Client: The target is a bacterial glutamyl-tRNA amidotransferase, possibly just one domain: MTLQERISADMKEAMKARDKVRLAALRDIKSKIMLAMTESAGAEALDDTAVTKILSKQLKQREDTMVIYKDQGRDDLVAEEEAQAEVIRVYLPQPMTDAELSEAVTALIAEMGATSMADMGKVMGAASAKFAGRADGKAISALVRSNLG

The starting nanobody, numbered sequentially rather than by an antibody scheme, is: QVQLVESGGGLVQPGGSLRLSCVASGFTSDELLTAIFGWFRQAPGKEREGLSLINAESPYRTSYSDSVKGRFTISRDNAKNTVYLQMNSLKPEDTAVYYCVAFSFETVKPTAYWGQGTQVTVSS

Predicted complex (target, then binder):
């Protein structure tokens, strides 16, 4: 069962259970998938890697929005965003800790034989693919720069 | 029966603006729980291109394709069952038939409902 198929099946279950929070989160994910498919010229489905990237972006957006609402003193809106974020997290692998990410980035750079900022693009491409859904792109970029700089 | 009726198309000069409207009717309550409304377009000789989507229920989150982000704005008036597309800074490449669409995910395979389309022509 592909990730996209699982999301579709779970959406049906959320409707049957009248779980409005779960349904809203899954509907928004489906909207992003539908739009991405039209950009892929006749694609009938996205592979799990592409769906994972969409989910990671949606989770990041919820986390960023929670920071904004917390700064505004709107704990009610934070709770709503957190509930939707939890739905999304079910489909993603567990996030890496800062220590895990630092060690993994160092190991990746050594494995690739990268030695300078000239290798930044190649390293970032590999790191983004390897850590998709588990690490923030800004955190990855900072670590790569630190190791290559 | 589900019906989507577009209006607001026409001829406009480059740099101009148009506002498209789509009146939606005939959805069941179950269809609306999973519904997404939006706008697609099809230029001559090209495939239908997705432009923007908006959820039918709160929260009314929106999505935009890169080709129109920053120029087009989708919105919805629930009391009137109407979806709008505000199109600004129009270019000749925006010339197309614009379709209102609704997707329902009540079943695993989504159901798509399409309007008949409204012509937008951007020309000097």
């Amino acid at each position: 069962m592909t990730l996209q198929e699982r999301i579709s099946a779970d959406m049906k279950e959320a409707m049957k259970a009248r779980d409005k929070v779960r349904l809203a989160a899954l509907r928004d994910i489906k909207s992003k998938i539908m739009l991405a498919m039209t950009e892929s010229a006749g694609a009938e489905a996205l592979d799990d890697t592409a769906v994972t990237k969409i989910l990671s972006k949606q989770l990041k957006q919820r986390e960023d929005t929670m920071v904004i609402y917390k700064d505004q003193g709107r704990d009610d809106l934070v709770a709503e965003e957190e509930a939707q974020a939890e739905v999304i997290r079910v489909y993603l692998p567990q996030p890496m800790t800062d220590a895990e990410l630092s060690e993994a980035v160092t190991a990746l750079i050594a494995e690739m034989g990268a030695t300078s900022m000239a290798d930044m693009g190649k390293v970032m491409g590999a790191a983004s693919a390897k850590f998709a859904g588990r690490a923030d792109g800004k955190a990855i970029s900072a670590l790569v720069r630190s190791n290559l700089g | 029966q589900v019906q989507l009726v577009e209006s607001g198309g026409g001829l406009v000069q480059p740099g101009g603006s148009l506002r498209l409207s789509c009146v939606a009717s005939g959805f069941t309550s179950d269809e609306l729980l999973t519904a997404i409304f939006g706008w697609f377009r099809q230029a001559p000789g090209k495939e239908r291109e997705g432009l923007s989507l908006i959820n039918a229920e709160s929260p009314y989150r929106t999505s935009y394709s890169d080709s129109v982000k920053g120029r087009f704005t989708i919105s919805r008036d629930n009391a009137k069952n109407t979806v709008y597309l505000q199109m600004n800074s129009l270019k000749p490449e925006d010339t197309a038939v614009y379709y209102c669409v609704a997707f329902s995910f009540e079943t695993v395979k989504p159901t798509a409902y399409w309007g008949q389309g409204t012509q937008v022509t951007v020309s000097s």

What is the site like?

Consultant: It is helical. Target Met11, Met15, Met34 and Leu35 offer nonpolar surface among charged residues such as Arg27, Lys30 and Glu81. Every structure and binding effect here is a computational prediction, not a measurement.

Client: The first round puts tyrosine in place of Ile36, serine in place of Pro59, histidine in place of Arg61 and methionine in place of Phe105. Ile36 rests on target Arg27 and Ser31, Arg61 pairs with target Glu81, and Phe105 covers target Met11, Lys30 and Met34. Does the variant hold on as well?

Consultant: No, it is predicted to hold on far less well. No reliable pose emerges, and the four mutations cannot be judged separately.

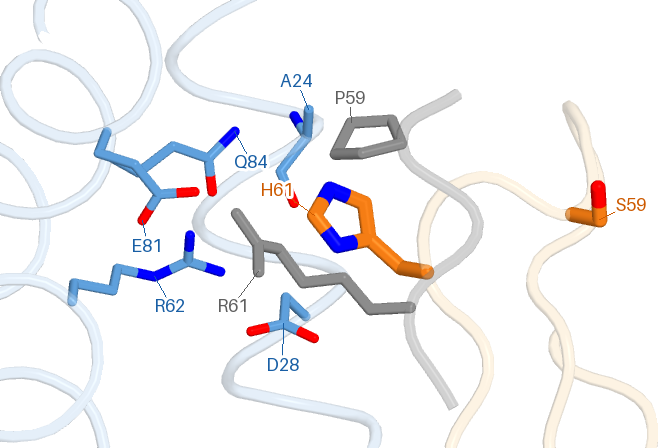
Histidine in place of Arg61 and serine in place of Pro59, old side chains gray and new orange, with target Ala24, Arg62 and Glu81 in blue. Dashes in these pictures mark polar contacts in a single prediction; the discussion ignores those that don't recur across predictions.

Client: Next come aspartate in place of Leu33, serine in place of Asn55, alanine in place of Glu57 and aspartate in place of Glu106. Leu33, in CDR1, lies against target Met15, and Asn55 against target Arg27. True or false: this costs binding.

Consultant: True, the predicted loss is large. The binder's placement becomes uncertain; a charge beside nonpolar Met15 may contribute.

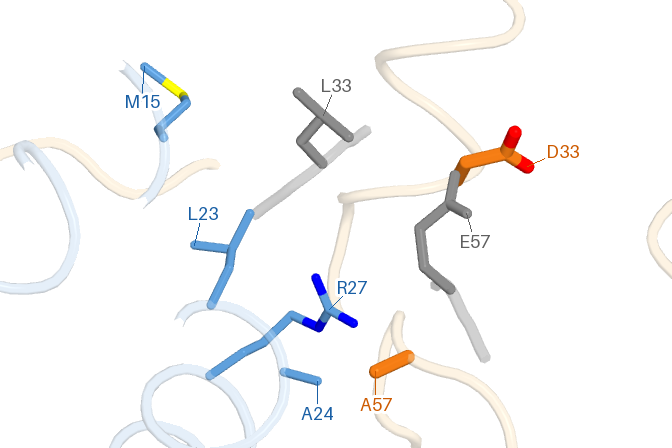
Aspartate in place of Leu33 and alanine in place of Glu57, overlaid on the earlier pose, with target Met15 and Arg27.

Client: Arg61, in CDR2, touches target Asp28 and Arg62, salt-bridges to Glu81 and hydrogen-bonds to Gln84. Is isoleucine in place of Arg61 favourable?

Consultant: No, it is predicted to be unfavourable, with no dependable pose. Isoleucine can supply neither salt bridge nor hydrogen bond, which probably outweighs any relief from repulsion by target Arg62.

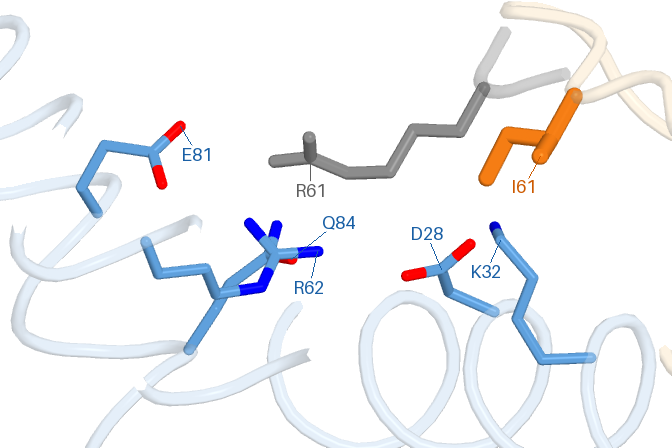
Isoleucine in place of Arg61, with target Asp28, Arg62, Glu81 and Gln84.

Client: What is expected from valine in place of Ile36, the CDR1 residue against target Arg27 and Ser31?

Consultant: Improved predicted binding, so this becomes the baseline. Valine keeps the Arg27 contact, while binder Ser65 and Asp66 reach target Glu39. A smaller nonpolar side chain may let the binder settle more comfortably.

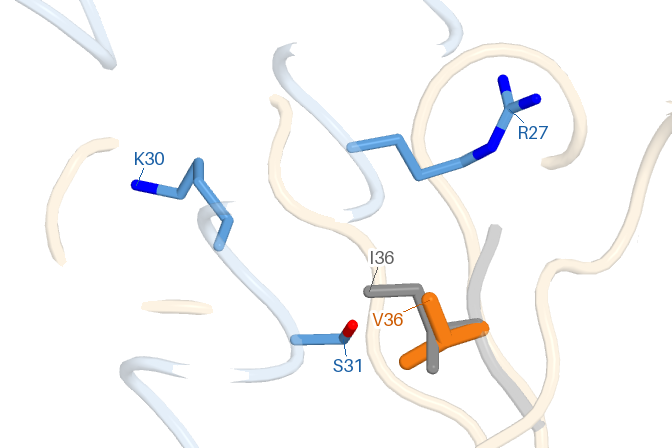
Valine in place of Ile36, with target Arg27, Lys30 and Ser31.

Client: Take asparagine in place of Asp30, arginine in place of Asn55, isoleucine in place of Pro59 and tyrosine in place of Phe105. Asn55 meets target Arg27, Pro59 target Ala24, and Phe105 target Met11 and Met34. Summarise the consequence.

Consultant: Greatly reduced predicted binding, without a trustworthy pose. Arginine beside target Arg27 could be repelled, though the cause is not isolated.

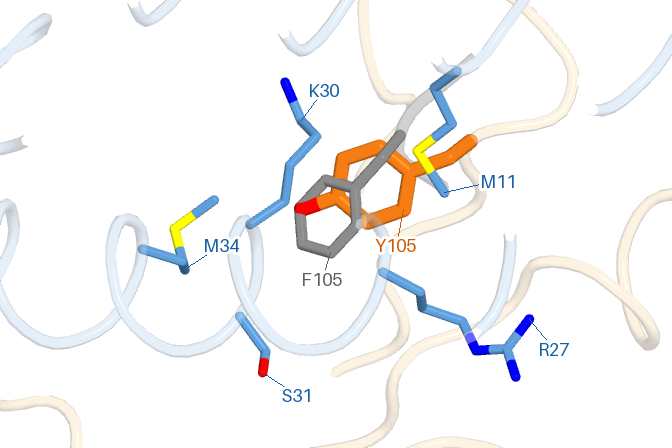
Tyrosine in place of Phe105, overlaid on the earlier pose, with target Met11, Lys30 and Met34.

Client: Glu57 has a backbone hydrogen bond with target Arg27, and Val108, in CDR3, touches target Ser8. With aspartate in place of Glu57 and glutamate in place of Val108, how would the binder fare?

Consultant: Likely better than the baseline, by prediction, and both carry forward. Asp57 keeps the backbone bond, while Glu108 only grazes target Ser8, Lys12 and Lys30. Attraction to those lysines may help, but neither mutation can claim the credit alone.

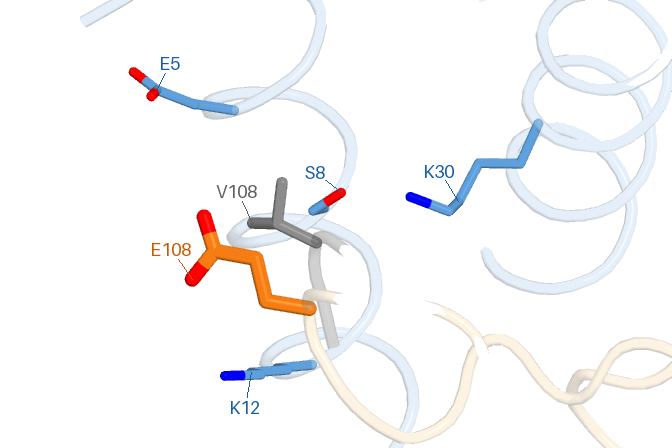
Glutamate in place of Val108, with target Ser8, Lys12 and Lys30.

Client: Now isoleucine in place of both Leu32 and Leu53, glutamate in place of Arg61 and methionine in place of Phe105. Leu53 sits on target Ser31, Met34 and Leu35, and Arg61 still pairs with Glu81. Is the hold as good?

Consultant: No, the computed hold is far weaker and the pose unresolved. Reversing the charge opposite target Glu81 is one plausible cause.

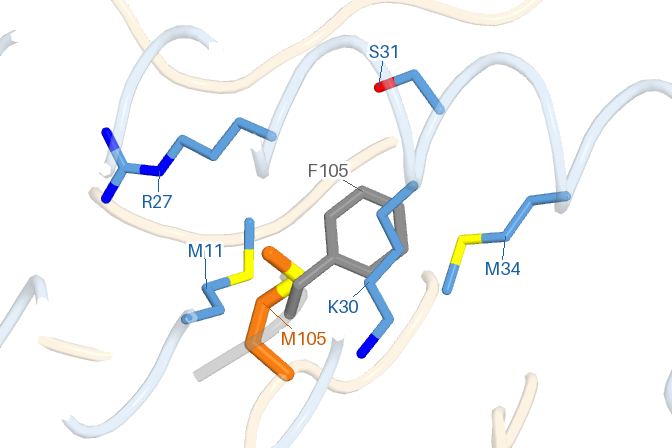
Methionine in place of Phe105, with target Met11, Lys30 and Met34.

Client: Ser58, in CDR2, shares a backbone hydrogen bond with target Arg27. True or false: proline in place of Ser58 costs binding.

Consultant: True, binding is predicted to fall. Proline makes no lasting contact, and binder Asp57 trades its own backbone bond to Arg27 for a salt bridge. The rigid ring probably disturbs the loop shape behind both bonds.

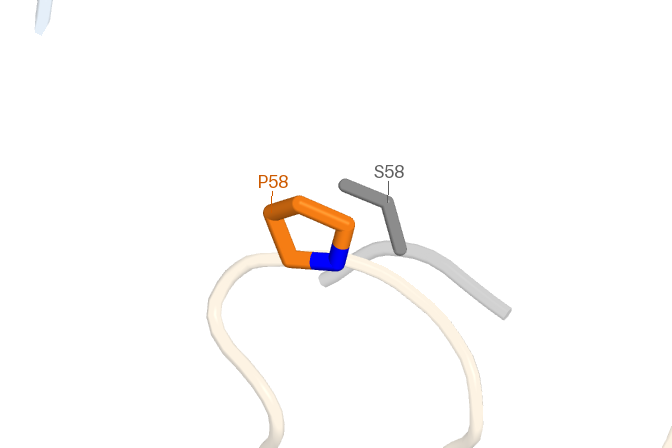
Proline in place of Ser58, with no target residue near enough to draw.

Client: Consider serine in place of Asp57, aspartate in place of Ser58, lysine in place of Arg61 and isoleucine in place of Phe105. The first two positions bond to target Arg27; the others meet target Glu81 and Met34, respectively. Is that favourable?

Consultant: No, it is modelled as strongly unfavourable. Several contact points change together, and there is no credible pose to show which matters.

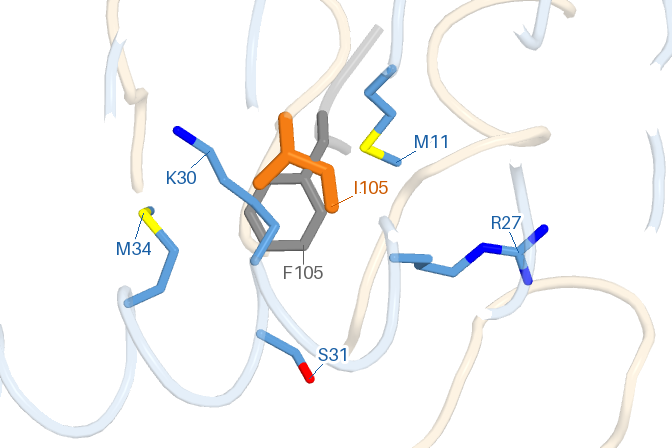
Isoleucine in place of Phe105, with target Met11, Lys30 and Met34.

Client: What should I expect from tyrosine in place of Asp57 and serine in place of Pro59, which contact target Arg27 and Ala24, respectively?

Consultant: Sharply diminished predicted binding, with no settled placement. Losing an acid near Arg27 or loosening the loop could each be responsible.

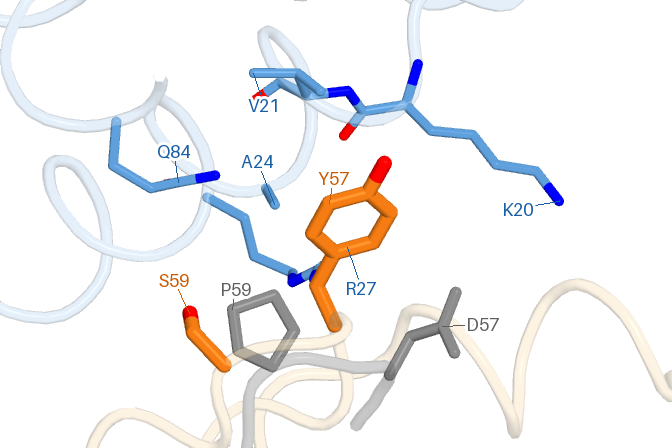
Tyrosine in place of Asp57 and serine in place of Pro59, overlaid on the earlier pose, with target Ala24 and Arg27.

Client: Next are asparagine in place of Thr34, serine in place of Val36, valine in place of Phe105 and proline in place of Thr107. Thr34 touches target Met11 and Met15, Val36 and Phe105 share target Ser31, and Thr107 has no stable partner. Sum up the effect.

Consultant: Reduced predicted binding. The binder shifts: Asn34 and Ser36 hydrogen-bond to target Arg27 and Ser31, and Pro107 gains a backbone bond with target Lys30. However, binder Leu33, Asn55 and Asp57 lose contacts with Arg27, which may outweigh those gains.

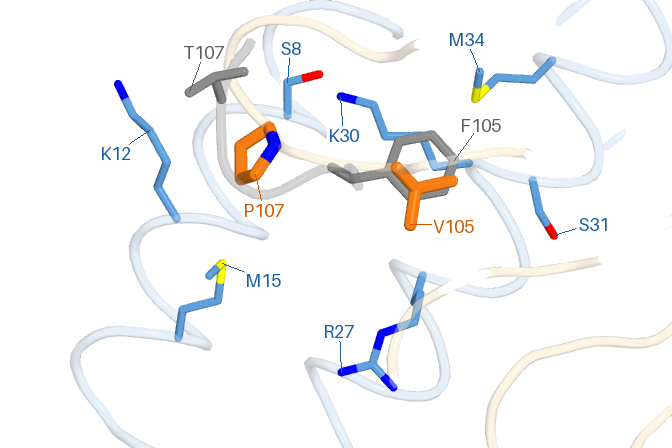
Valine in place of Phe105 and proline in place of Thr107, with target Met15, Lys30 and Met34.

Client: How would valine in place of Phe105 fare alone? That CDR3 ring covers target Met11, Lys30, Ser31 and Met34.

Consultant: Far worse than the baseline, as modelled. Valine still reaches Met11, Lys30 and Met34, but the pose moves, and binder Thr34 leaves target Met11 and Met15. The ring's bulk seems to support the baseline's arrangement.

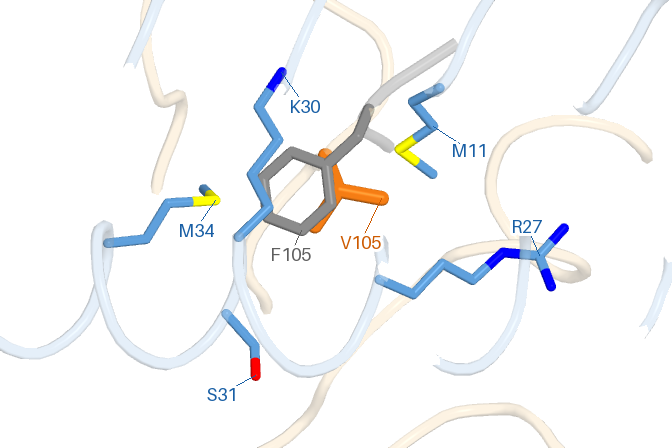
Valine in place of Phe105, with target Met11, Arg27, Lys30 and Met34.

Client: Phe103, also in CDR3, leans on target Met34. With proline in place of Phe103, does the binder hold as well?

Consultant: No, its predicted grip is much poorer. Proline touches target Ser31 and Met34, but the binder repositions, and its Asn55 loses target Arg27. Either the missing aromatic ring or the constrained backbone could explain this.

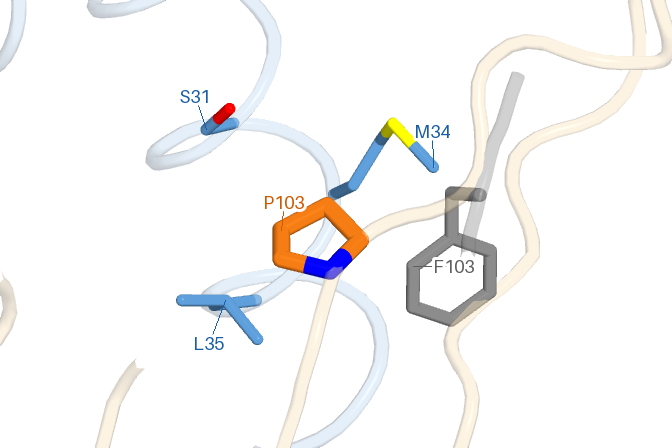
Proline in place of Phe103, with target Ser31, Met34 and Leu35.

Client: Now proline in place of Ala56, glutamate in place of Asp57, valine in place of Phe105 and aspartate in place of Thr107. Ala56 and Thr107 lack steady partners, Asp57 bonds to target Arg27, and Phe105 spans target Met11 and Met34. True or false: binding suffers.

Consultant: False; predicted binding improves, making this the baseline. In a shifted pose, Pro56 presses against target Arg27 and Glu57 salt-bridges to it. Val105 and Asp107 both form backbone hydrogen bonds with target Lys30. Since valine alone is harmful, its companions probably support an arrangement that accommodates it.

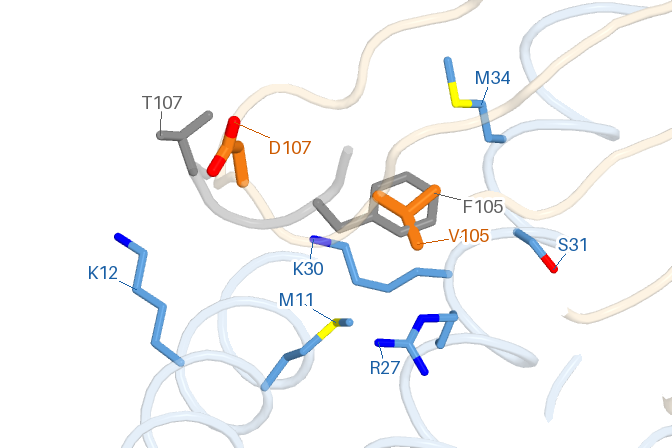
Valine in place of Phe105 and aspartate in place of Thr107, with target Arg27 and Lys30.

Client: Take glutamate in place of Thr34, threonine in place of Val105, valine in place of Thr111 and tyrosine in place of Ala112. Thr34 now has a backbone bond with target Arg27, Val105 with target Lys30, and the others skim target Met34. Is this favourable?

Consultant: No, the prediction is strongly unfavourable. Thr105 keeps the Lys30 bond and Tyr112 hydrogen-bonds to target Met34 and Thr38, but Glu34 hardly reaches Arg27. That loss may matter more than the additions.

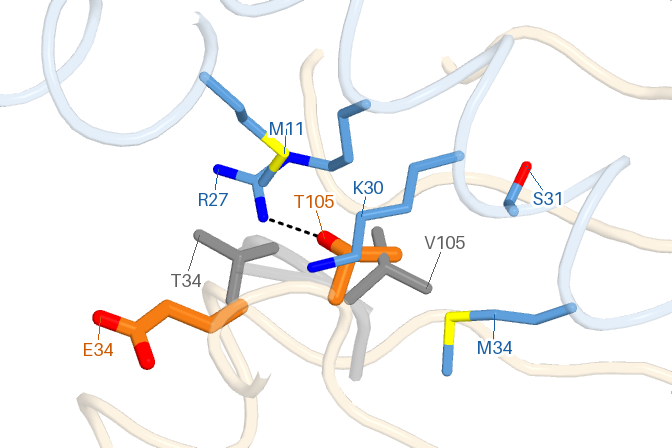
Threonine in place of Val105 and glutamate in place of Thr34, with target Arg27, Lys30 and Met34.

Client: Glu57 rests on target Ala24 and pairs with target Arg27. What is expected of isoleucine in place of Glu57?

Consultant: Much weaker binding is expected, and no clear pose forms. Isoleucine cannot make the salt bridge, suggesting that the charge matters here.

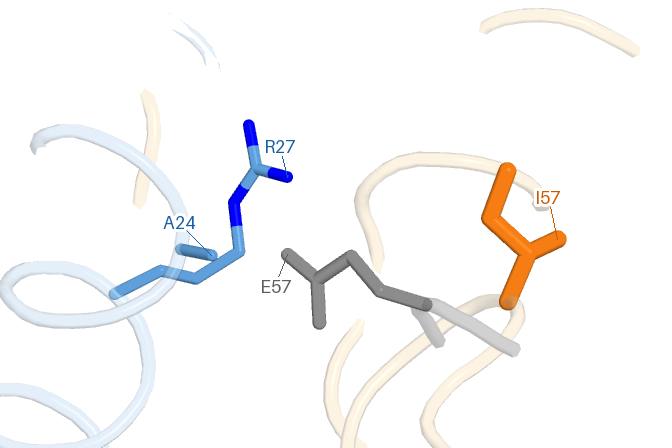
Isoleucine in place of Glu57, with target Ala24 and Arg27.

Client: Consider glutamate in place of Thr34, tryptophan in place of Pro56, glutamine in place of Glu108 and isoleucine in place of Pro110. Thr34 and Pro56 touch target Arg27, Glu108 salt-bridges to target Lys12, and Pro110 meets target Met34. Summarise the consequence.

Consultant: Greatly reduced predicted binding, with the placement in doubt. Crowding at Arg27 and losing the Lys12 charge pair are possible contributors.

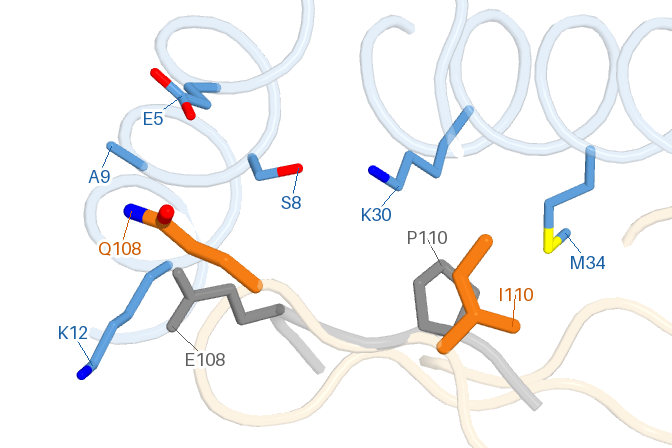
Glutamine in place of Glu108 and isoleucine in place of Pro110, with target Lys12 and Met34.

Client: Which design ranks highest overall?

Consultant: The one from round fourteen: QVQLVESGGGLVQPGGSLRLSCVASGFTSDELLTAVFGWFRQAPGKEREGLSLINPESPYRTSYSDSVKGRFTISRDNAKNTVYLQMNSLKPEDTAVYYCVAFSVEDEKPTAYWGQGTQVTVSS

It differs from the start by Val36, Pro56, Val105, Asp107 and Glu108, with position 57 back at glutamate. Its predicted binding is far better than the start's, and its interface is modelled with confidence.

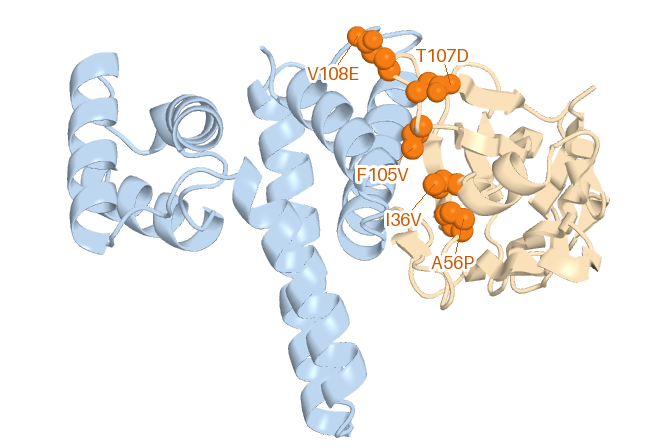
The whole final complex, target pale blue and binder pale orange, with side chains that differ from the start as orange spheres.

Client: What does this target want from a binder?

Consultant: The predictions favour surrounding target Arg27 with compact side chains, namely binder Thr34, Val36 and Pro56, plus an acid at 57. They also favour Arg61 opposite target Glu81 and Gln84, and Glu108 opposite target Lys12. Nonpolar Phe40, Leu53, Phe103 and Pro110 cover the patch around target Met34 and Leu35, while Val105 and Asp107 hold target Lys30 through backbone bonds.

Single mutations argue against isoleucine at binder positions 57 or 61, and proline at 58 or 103. Position 105 depends on context: valine is disfavoured alone, and comes out ahead only alongside Pro56, Glu57 and Asp107.